The target is a ribosomal L7/L12-like protein from Streptomycetaceae: MISQGVKITTRCEACGGVLILDTGQSIERGRLWWGTEGACQSCPVAWCEQDFGDATPEAIRQALLAEHGPARLRLTAPEASAVPVLRALREVHGLSLAQARALADELKTTSLVGTFVEMELVAARLRHHSVGVTVETSSG

The starting binder is a nanobody, numbered sequentially along its chain: QLQLVESGGGLVQAGGSMRLSCAASRNTSKFGVGWHRQAPGKQRELVAKISRGYIDYADSVKGRFTISRDNTKNTVYLQMNSLKVEDTAVYYCAAFSFEEIRFYWGQGTQVTVSS

Modelled complex:
């Protein structure tokens, strides 16, 4: 399973103690999912919630980027035809034709950057169309 | 900020019905909203939740309780039917915002089911 998570520490509103929120992204059934599981360290408050959609809420994205750094998606063959690249990107849920063209241009020129899970979702579409790609992380 | 205010609790005979309301200070259509309960000496447990794409119930209340949301009134309801003495608890409304990565809790409302 392709996923990435981060622990966020905050204040429990029920008791004032420390609430730990396990927050992350995943790919499930070809879609981008995000979720949070939280438990207070001082009282029995707990919660689990998940959702899916075209774009992960920005607070979750920024928390993941801060913890893990960005992932970079690159073509292995930069001179590859633009047609299969655009076709693949048009299959990414929630992208307009204009957005897909912009991302294709960016990928052909340099790289795409985002969270690990976001880049793996795009990479899966590209690989499905026989476009060679790598996803690089700064794991270190 | 989000404020949640529960109402509708009180005393009811076993087998009876009661509806709890959770009034929110703003629209919650993009929140996961749910009800938890805590009986004396027990852990707080999820009773029911309603999210953008699904509704979930604790096994102990399935078929008896119904959660619903009225976005025009910023209110989430818990309809409780066929009440049992073991349903006696303080019921808390809670909401989770993915946009803020934050929980919000109400003050709780007491539900007491007499035999």
């Amino acid at each position: 399973m392709i996923s990435q998570g981060v622990k966020i520490t905050t204040r429990c509103e029920a008791c004032g103690g420390v609430l730990i929120l396990d927050t992350g992204q995943s790919i499930e059934r070809g879609r981008l999912w995000w979720g949070t599981e939280g438990a207070c360290q001082s009282c029995p408050v707990a919660w689990c919630e998940q959702d899916f959609g075209d774009a992960t809420p920005e607070a979750i994205r920024q928390a993941l980027l801060a913890e893990h750094g960005p992932a970079r998606l690159r073509l292995t063959a930069p001179e590859a035809s633009a047609v299969p690249v655009l076709r693949a990107l048009r299959e990414v849920h929630g992208l307009s034709l204009a957005q897909a063209r912009a991302l294709a241009d960016e990928l052909k020129t340099t790289s795409l950057v985002g969270t690990f899970v976001e880049m793996e979702l795009v990479a899966a579409r590209l690989r499905h169309h026989s476009v060679g790609v790598t996803v690089e992380t700064s794991s270190g | 900020q989000l404020q949640l205010v529960e109402s509708g609790g009180g005393l009811v005979q076993a087998g009876g019905s009661m509806r709890l309301s959770c009034a929110a200070s703003r629209n919650t259509s993009k929140f996961g909203v749910g009800w938890h309960r805590q009986a004396p000496g027990k852990q707080r447990e999820l009773v029911a939740k309603i999210s953008r794409g699904y509704i979930d119930y604790a096994d102990s209340v399935k078929g008896r309780f119904t959660i619903s949301r009225d976005n025009t009134k910023n209110t989430v309801y818990l309809q409780m039917n066929s009440l049992k003495v073991e349903d006696t608890a303080v019921y808390y409304c809670a909401a989770f915002s993915f946009e803020e990565i934050r929980f919000y809790w109400g003050q709780g409302t007491q539900v007491t089911v007499s035999s």

Every structure and effect on binding here is a computed best guess, not a measurement.

Problem: Is the binder mutant G32E/R52K predicted to improve on the starting design?

Solution: No, it is a large step backward. In the start, G32 in CDR1 grazes target W47 and E49, while R52 in CDR2 forms a salt bridge with target D51. The mutant has no reliable docked pose. A glutamate beside the target's acidic E49 and D51 may be repelled, but the arginine-to-lysine replacement could also contribute. The start remains the incumbent, the best design so far.

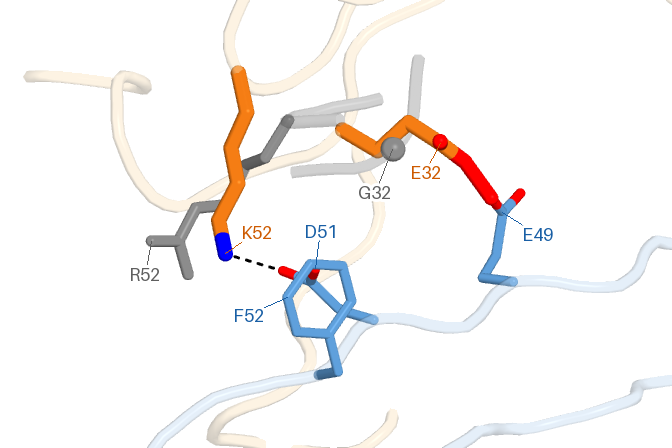
G32E and R52K near target E49, D51 and F52, with old side chains in gray, new ones in orange and target residues in blue. In every panel, a dashed line is a polar contact in that particular model; some don't hold up in repeat predictions, and the text doesn't count them.

Problem: Briefly, what does F96K do to predicted binding?

Solution: It impairs it severely. F96 in CDR3 rests against T36, W47 and E49 on the target's strands, and with lysine there the binder cannot be placed with confidence. Although target E49 offers an opposite charge, burying a lysine probably costs more than that pairing could repay.

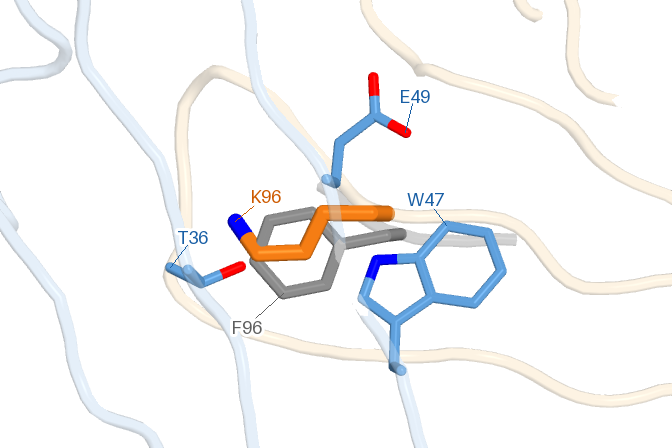
F96K beside target T36, W47 and E49.

Problem: If F103S were made, would the binder be expected to lose grip?

Solution: Yes, its predicted grip loosens. F103 in CDR3 lies against target L19 and W47, and the mutant yields no trustworthy pose. Serine is probably too small and polar to cover this hydrophobic patch.

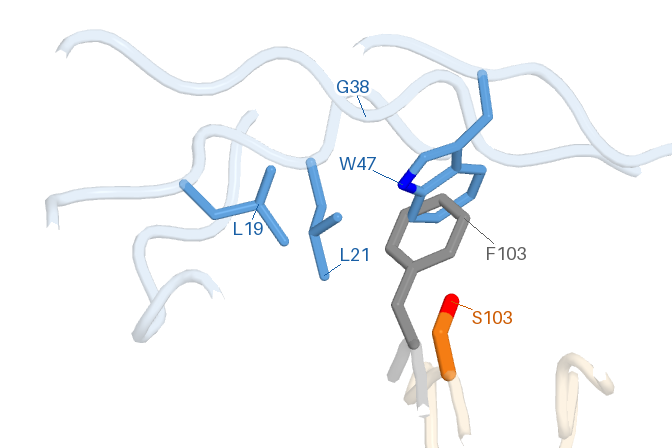
F103S with target L19, L21, G38 and W47.

Problem: How would you describe the predicted impact of A94W on binding?

Solution: Negative, most likely. A94, at the base of CDR3, only brushes target W47. Tryptophan offers much more surface, but the modelled complex becomes uncertain, suggesting too little room for its double ring.

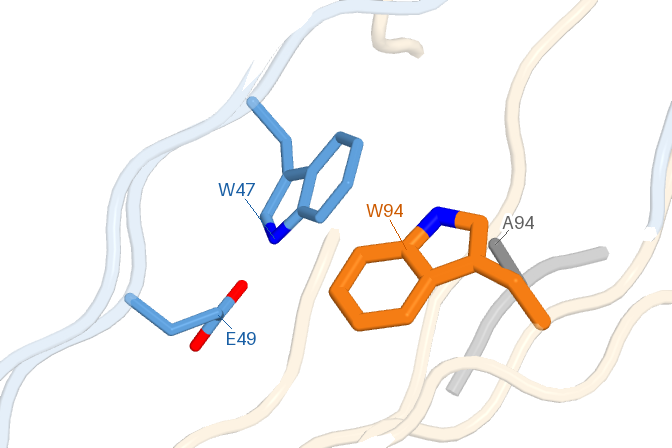
A94W near target W47 and E49.

Problem: Is F98K/Y104N predicted to be an improvement on the incumbent?

Solution: No, it is a major step backward. In CDR3, F98 spreads across target W34, G35, E49, Q50, D51, P57 and I60, whereas Y104 hardly reaches target E13. No dependable pose emerges for the mutant. Putting a charge in place of that well-packed ring is the likelier cause, though the replacements are not tested separately.

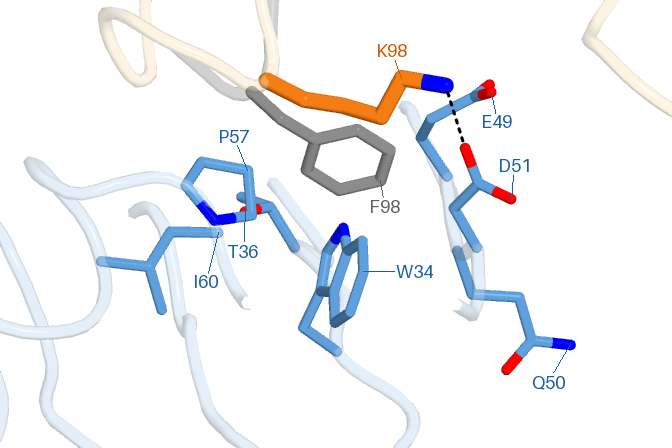
F98K among target W34, T36, E49, Q50, D51, P57 and I60.

Problem: In short, what does G32H mean for modelled binding?

Solution: It has essentially no effect. Where glycine offered little, histidine reaches from CDR1 to hydrogen-bond with target E49 and D51, and binder F98 picks up target T36. However, binder S51 loses its hydrogen bond to target E49, and binder F96 leaves target W47. The gains and losses appear to cancel, and the incumbent stays.

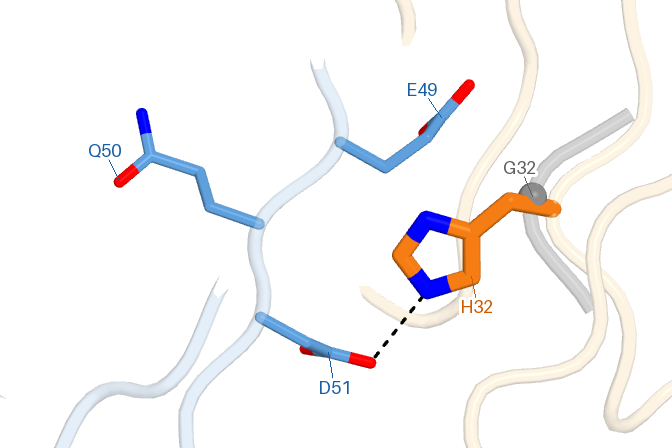
G32H beside target E49, Q50 and D51.

Problem: Would a binder carrying F96M be expected to lose its grip?

Solution: No, its predicted grip tightens. Methionine keeps the ring's contacts with target T36, W47 and E49, and its CDR3 neighbours gain some: F98 with target T36, I101 with target T23 and F103 with target G38. A flexible hydrophobic side chain may let the loop settle more closely. F96M is carried forward.

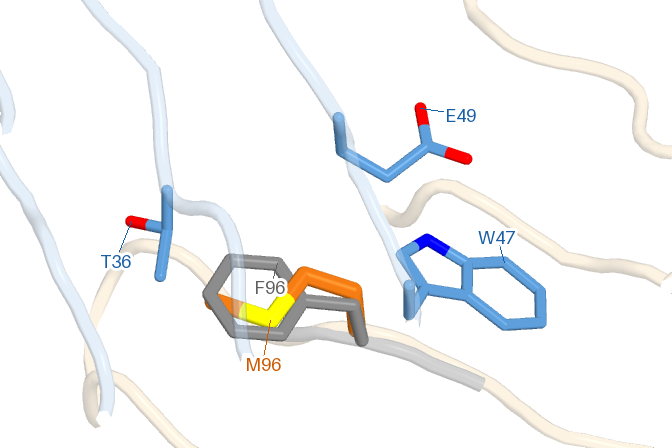
F96M with target T36, W47 and E49.

Problem: What impact is E99F/F103E expected to have on binding?

Solution: A strongly negative one, most likely. In the incumbent's CDR3, E99 leans on target P57, and F103 covers target L19, L21, G38 and W47. The mutant has no convincing pose. A carboxylate on that hydrophobic patch is a plausible culprit, in line with F103S, but E99F may share the blame.

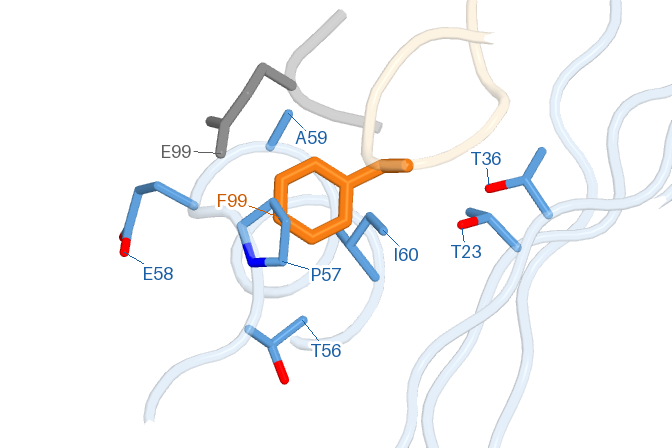
E99F, with the mutant laid onto the earlier design's pose, near target T56, P57, E58, A59 and I60.

Problem: Is F98L predicted to improve on the incumbent?

Solution: Yes, and by a wide margin. Leucine at this CDR3 position keeps target G35, T36, E49 and Q50 but gives up W34, D51, P57 and I60, while binder F103 slips off target G38. Lost contacts do not explain a gain; perhaps the smaller hydrophobic side chain fits against the strands with less strain. The incumbent now carries F96M/F98L.

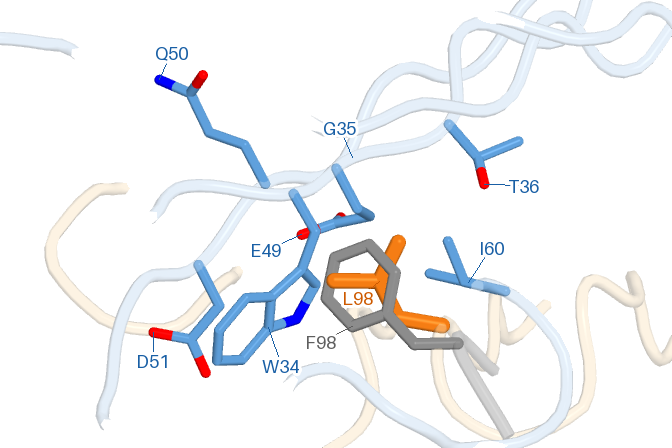
F98L among target W34, G35, T36, E49, Q50, D51 and I60.

Problem: Briefly, how does F31D/F103L affect predicted binding?

Solution: It improves it. In the incumbent's CDR3, F103 sits against target L21 and W47, and leucine instead meets L19 and W47, keeping the patch under a hydrophobic side chain. Position 31 in CDR1 has no consistent target contact before or after. That points toward F103L, although an indirect effect of F31D cannot be excluded. Both replacements join the incumbent.

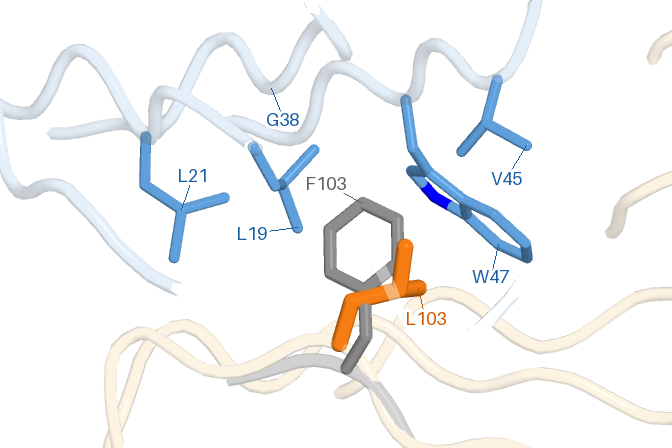
F103L with target L19, L21, G38, V45 and W47.

Problem: If V33F/L103M were made, would the binder be expected to lose grip?

Solution: Yes, its modelled hold weakens. Methionine at 103 keeps target W47 but trades L19 for V45. In CDR1, V33 only skims target W47, and the larger phenylalanine merely skims W47 and E49. Binder K49 also loses the salt bridge it makes with target E49 in the incumbent. Either replacement could be responsible.

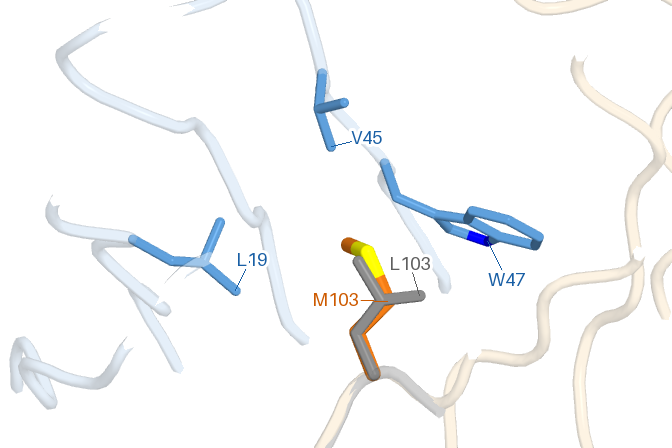
L103M beside target L19, V45 and W47.

Problem: How would you describe the expected impact of I101Y/L103I on binding?

Solution: Very negative, most likely. I101 in CDR3 nestles among target I8, L21, T23, A59 and I60, between strands and a helix, while L103 covers target L19 and W47. The mutant's placement is uncertain. Tyrosine may overfill the pocket, or isoleucine's branch near the backbone may suit position 103 poorly.

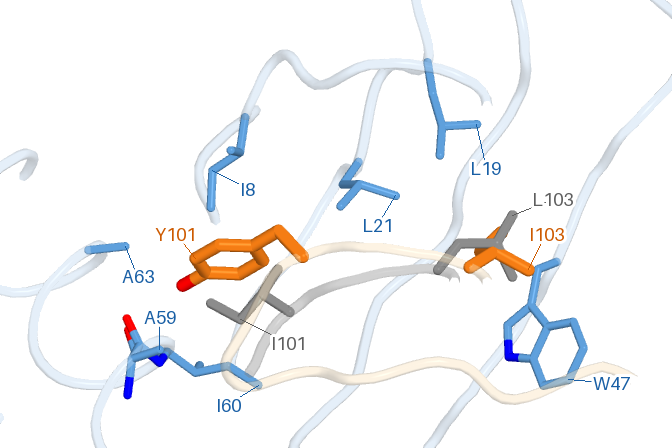
I101Y and L103I among target I8, L19, L21, W47, A59, I60 and A63.

Problem: Is A95L predicted to be a step up from the incumbent?

Solution: No, the two are roughly equal. Alanine and leucine at this CDR3 position both make only glancing contact with target W47. The added bulk seems to find nothing to hold, and the incumbent keeps A95.

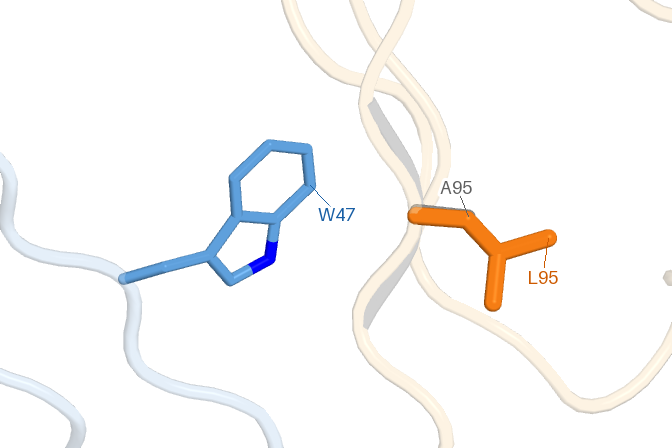
A95L near target W47.

Problem: What does G34F do to computed binding?

Solution: It impairs it badly. G34 in CDR1 scarcely meets target W47, and phenylalanine does press against that ring. But binder H36, K49 and A94 all lose their own packing against it. Glycine's lack of a side chain probably leaves the space into which the target's tryptophan fits.

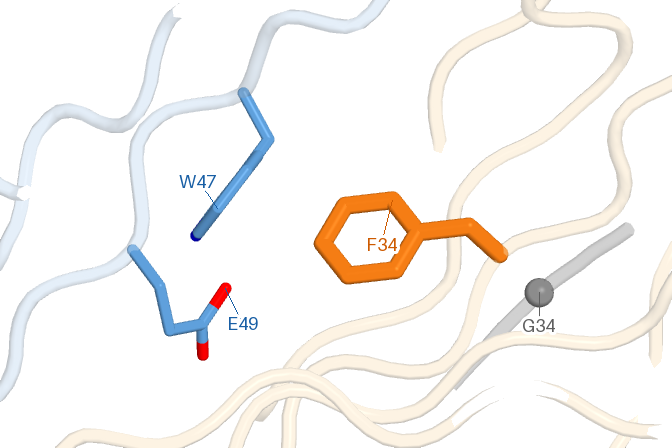
G34F beside target W47 and E49.

Problem: Would M96N be expected to cost the binder some grip?

Solution: Yes, its predicted grip slackens. Asparagine still reaches from CDR3 to target W47 and E49, but loses methionine's contact with target T36. Together with F96K, this suggests that the site prefers a nonpolar side chain, despite the acid next door.

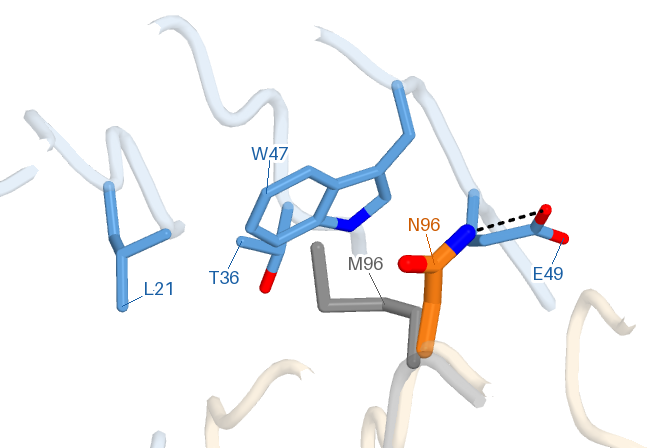
M96N with target L21, T36, W47 and E49.

Problem: What is the predicted impact of V33L/K49S on binding?

Solution: Negative, most likely. K49 in CDR2 lies along target W47, hydrogen-bonds to the backbone of target C48 and forms a salt bridge with target E49. Serine retains just a faint touch on W47. In CDR1, leucine at 33 is as marginal to that ring as valine was. Losing the lysine is the likelier cause, though no mutant isolates it.

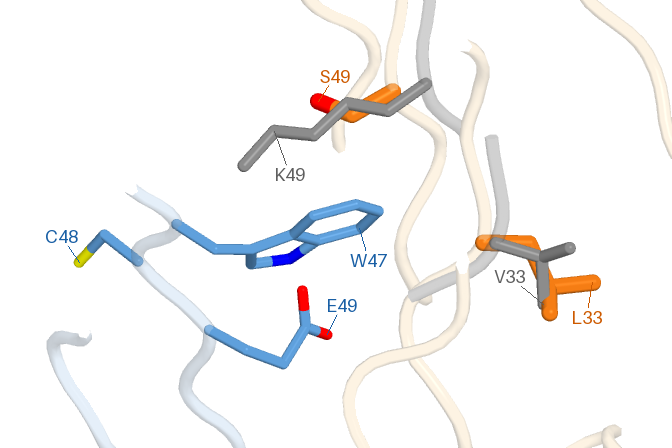
V33L and K49S near target W47, C48 and E49.

The best design in the series carries F31D/F96M/F98L/F103L. It has a confidently modelled interface and is predicted to bind far better than the start.

Its sequence is: QLQLVESGGGLVQAGGSMRLSCAASRNTSKDGVGWHRQAPGKQRELVAKISRGYIDYADSVKGRFTISRDNTKNTVYLQMNSLKVEDTAVYYCAAMSLEEIRLYWGQGTQVTVSS

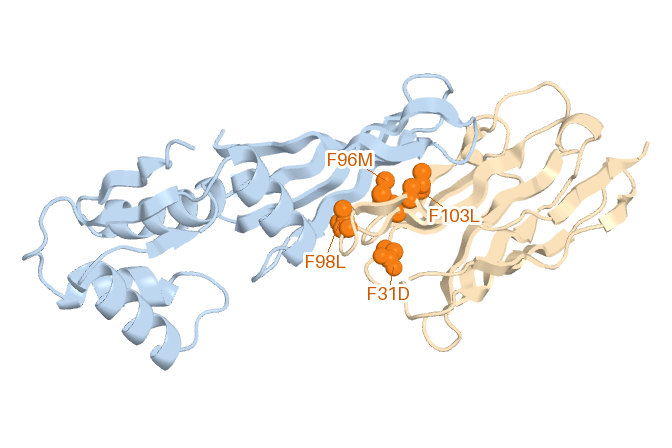
The whole final complex, with the target in pale blue, the binder in pale orange and the side chains that differ from the start as orange spheres.

For this target, the predictions favor a binder that surrounds W47 while leaving it room. Binder H36, K49, A94, M96 and L103 all lie against that tryptophan, and positions 34 and 94 do better as glycine and alanine than with the aromatic rings tried there.

Along CDR3, they favor medium-sized hydrophobic side chains. Methionine at 96 and leucine at 98 each beat phenylalanine on the target's strands. Leucine at 103, over target L19, and isoleucine at 101, between the strands and the helix, fit the same picture, though their support comes from paired replacements. At the acidic edge, the favored design pairs binder K49 and S51 with target E49, and binder R52 with target D51.

The predictions argue against charged or small polar side chains at binder positions 96, 98 and 103, large rings at 34 and 94 and, more tentatively, an acid at 32, tyrosine at 101 or a shortened side chain at 49. Extra contacts alone are a poor guide: a replacement has to fit without displacing the neighbours that already hold the target.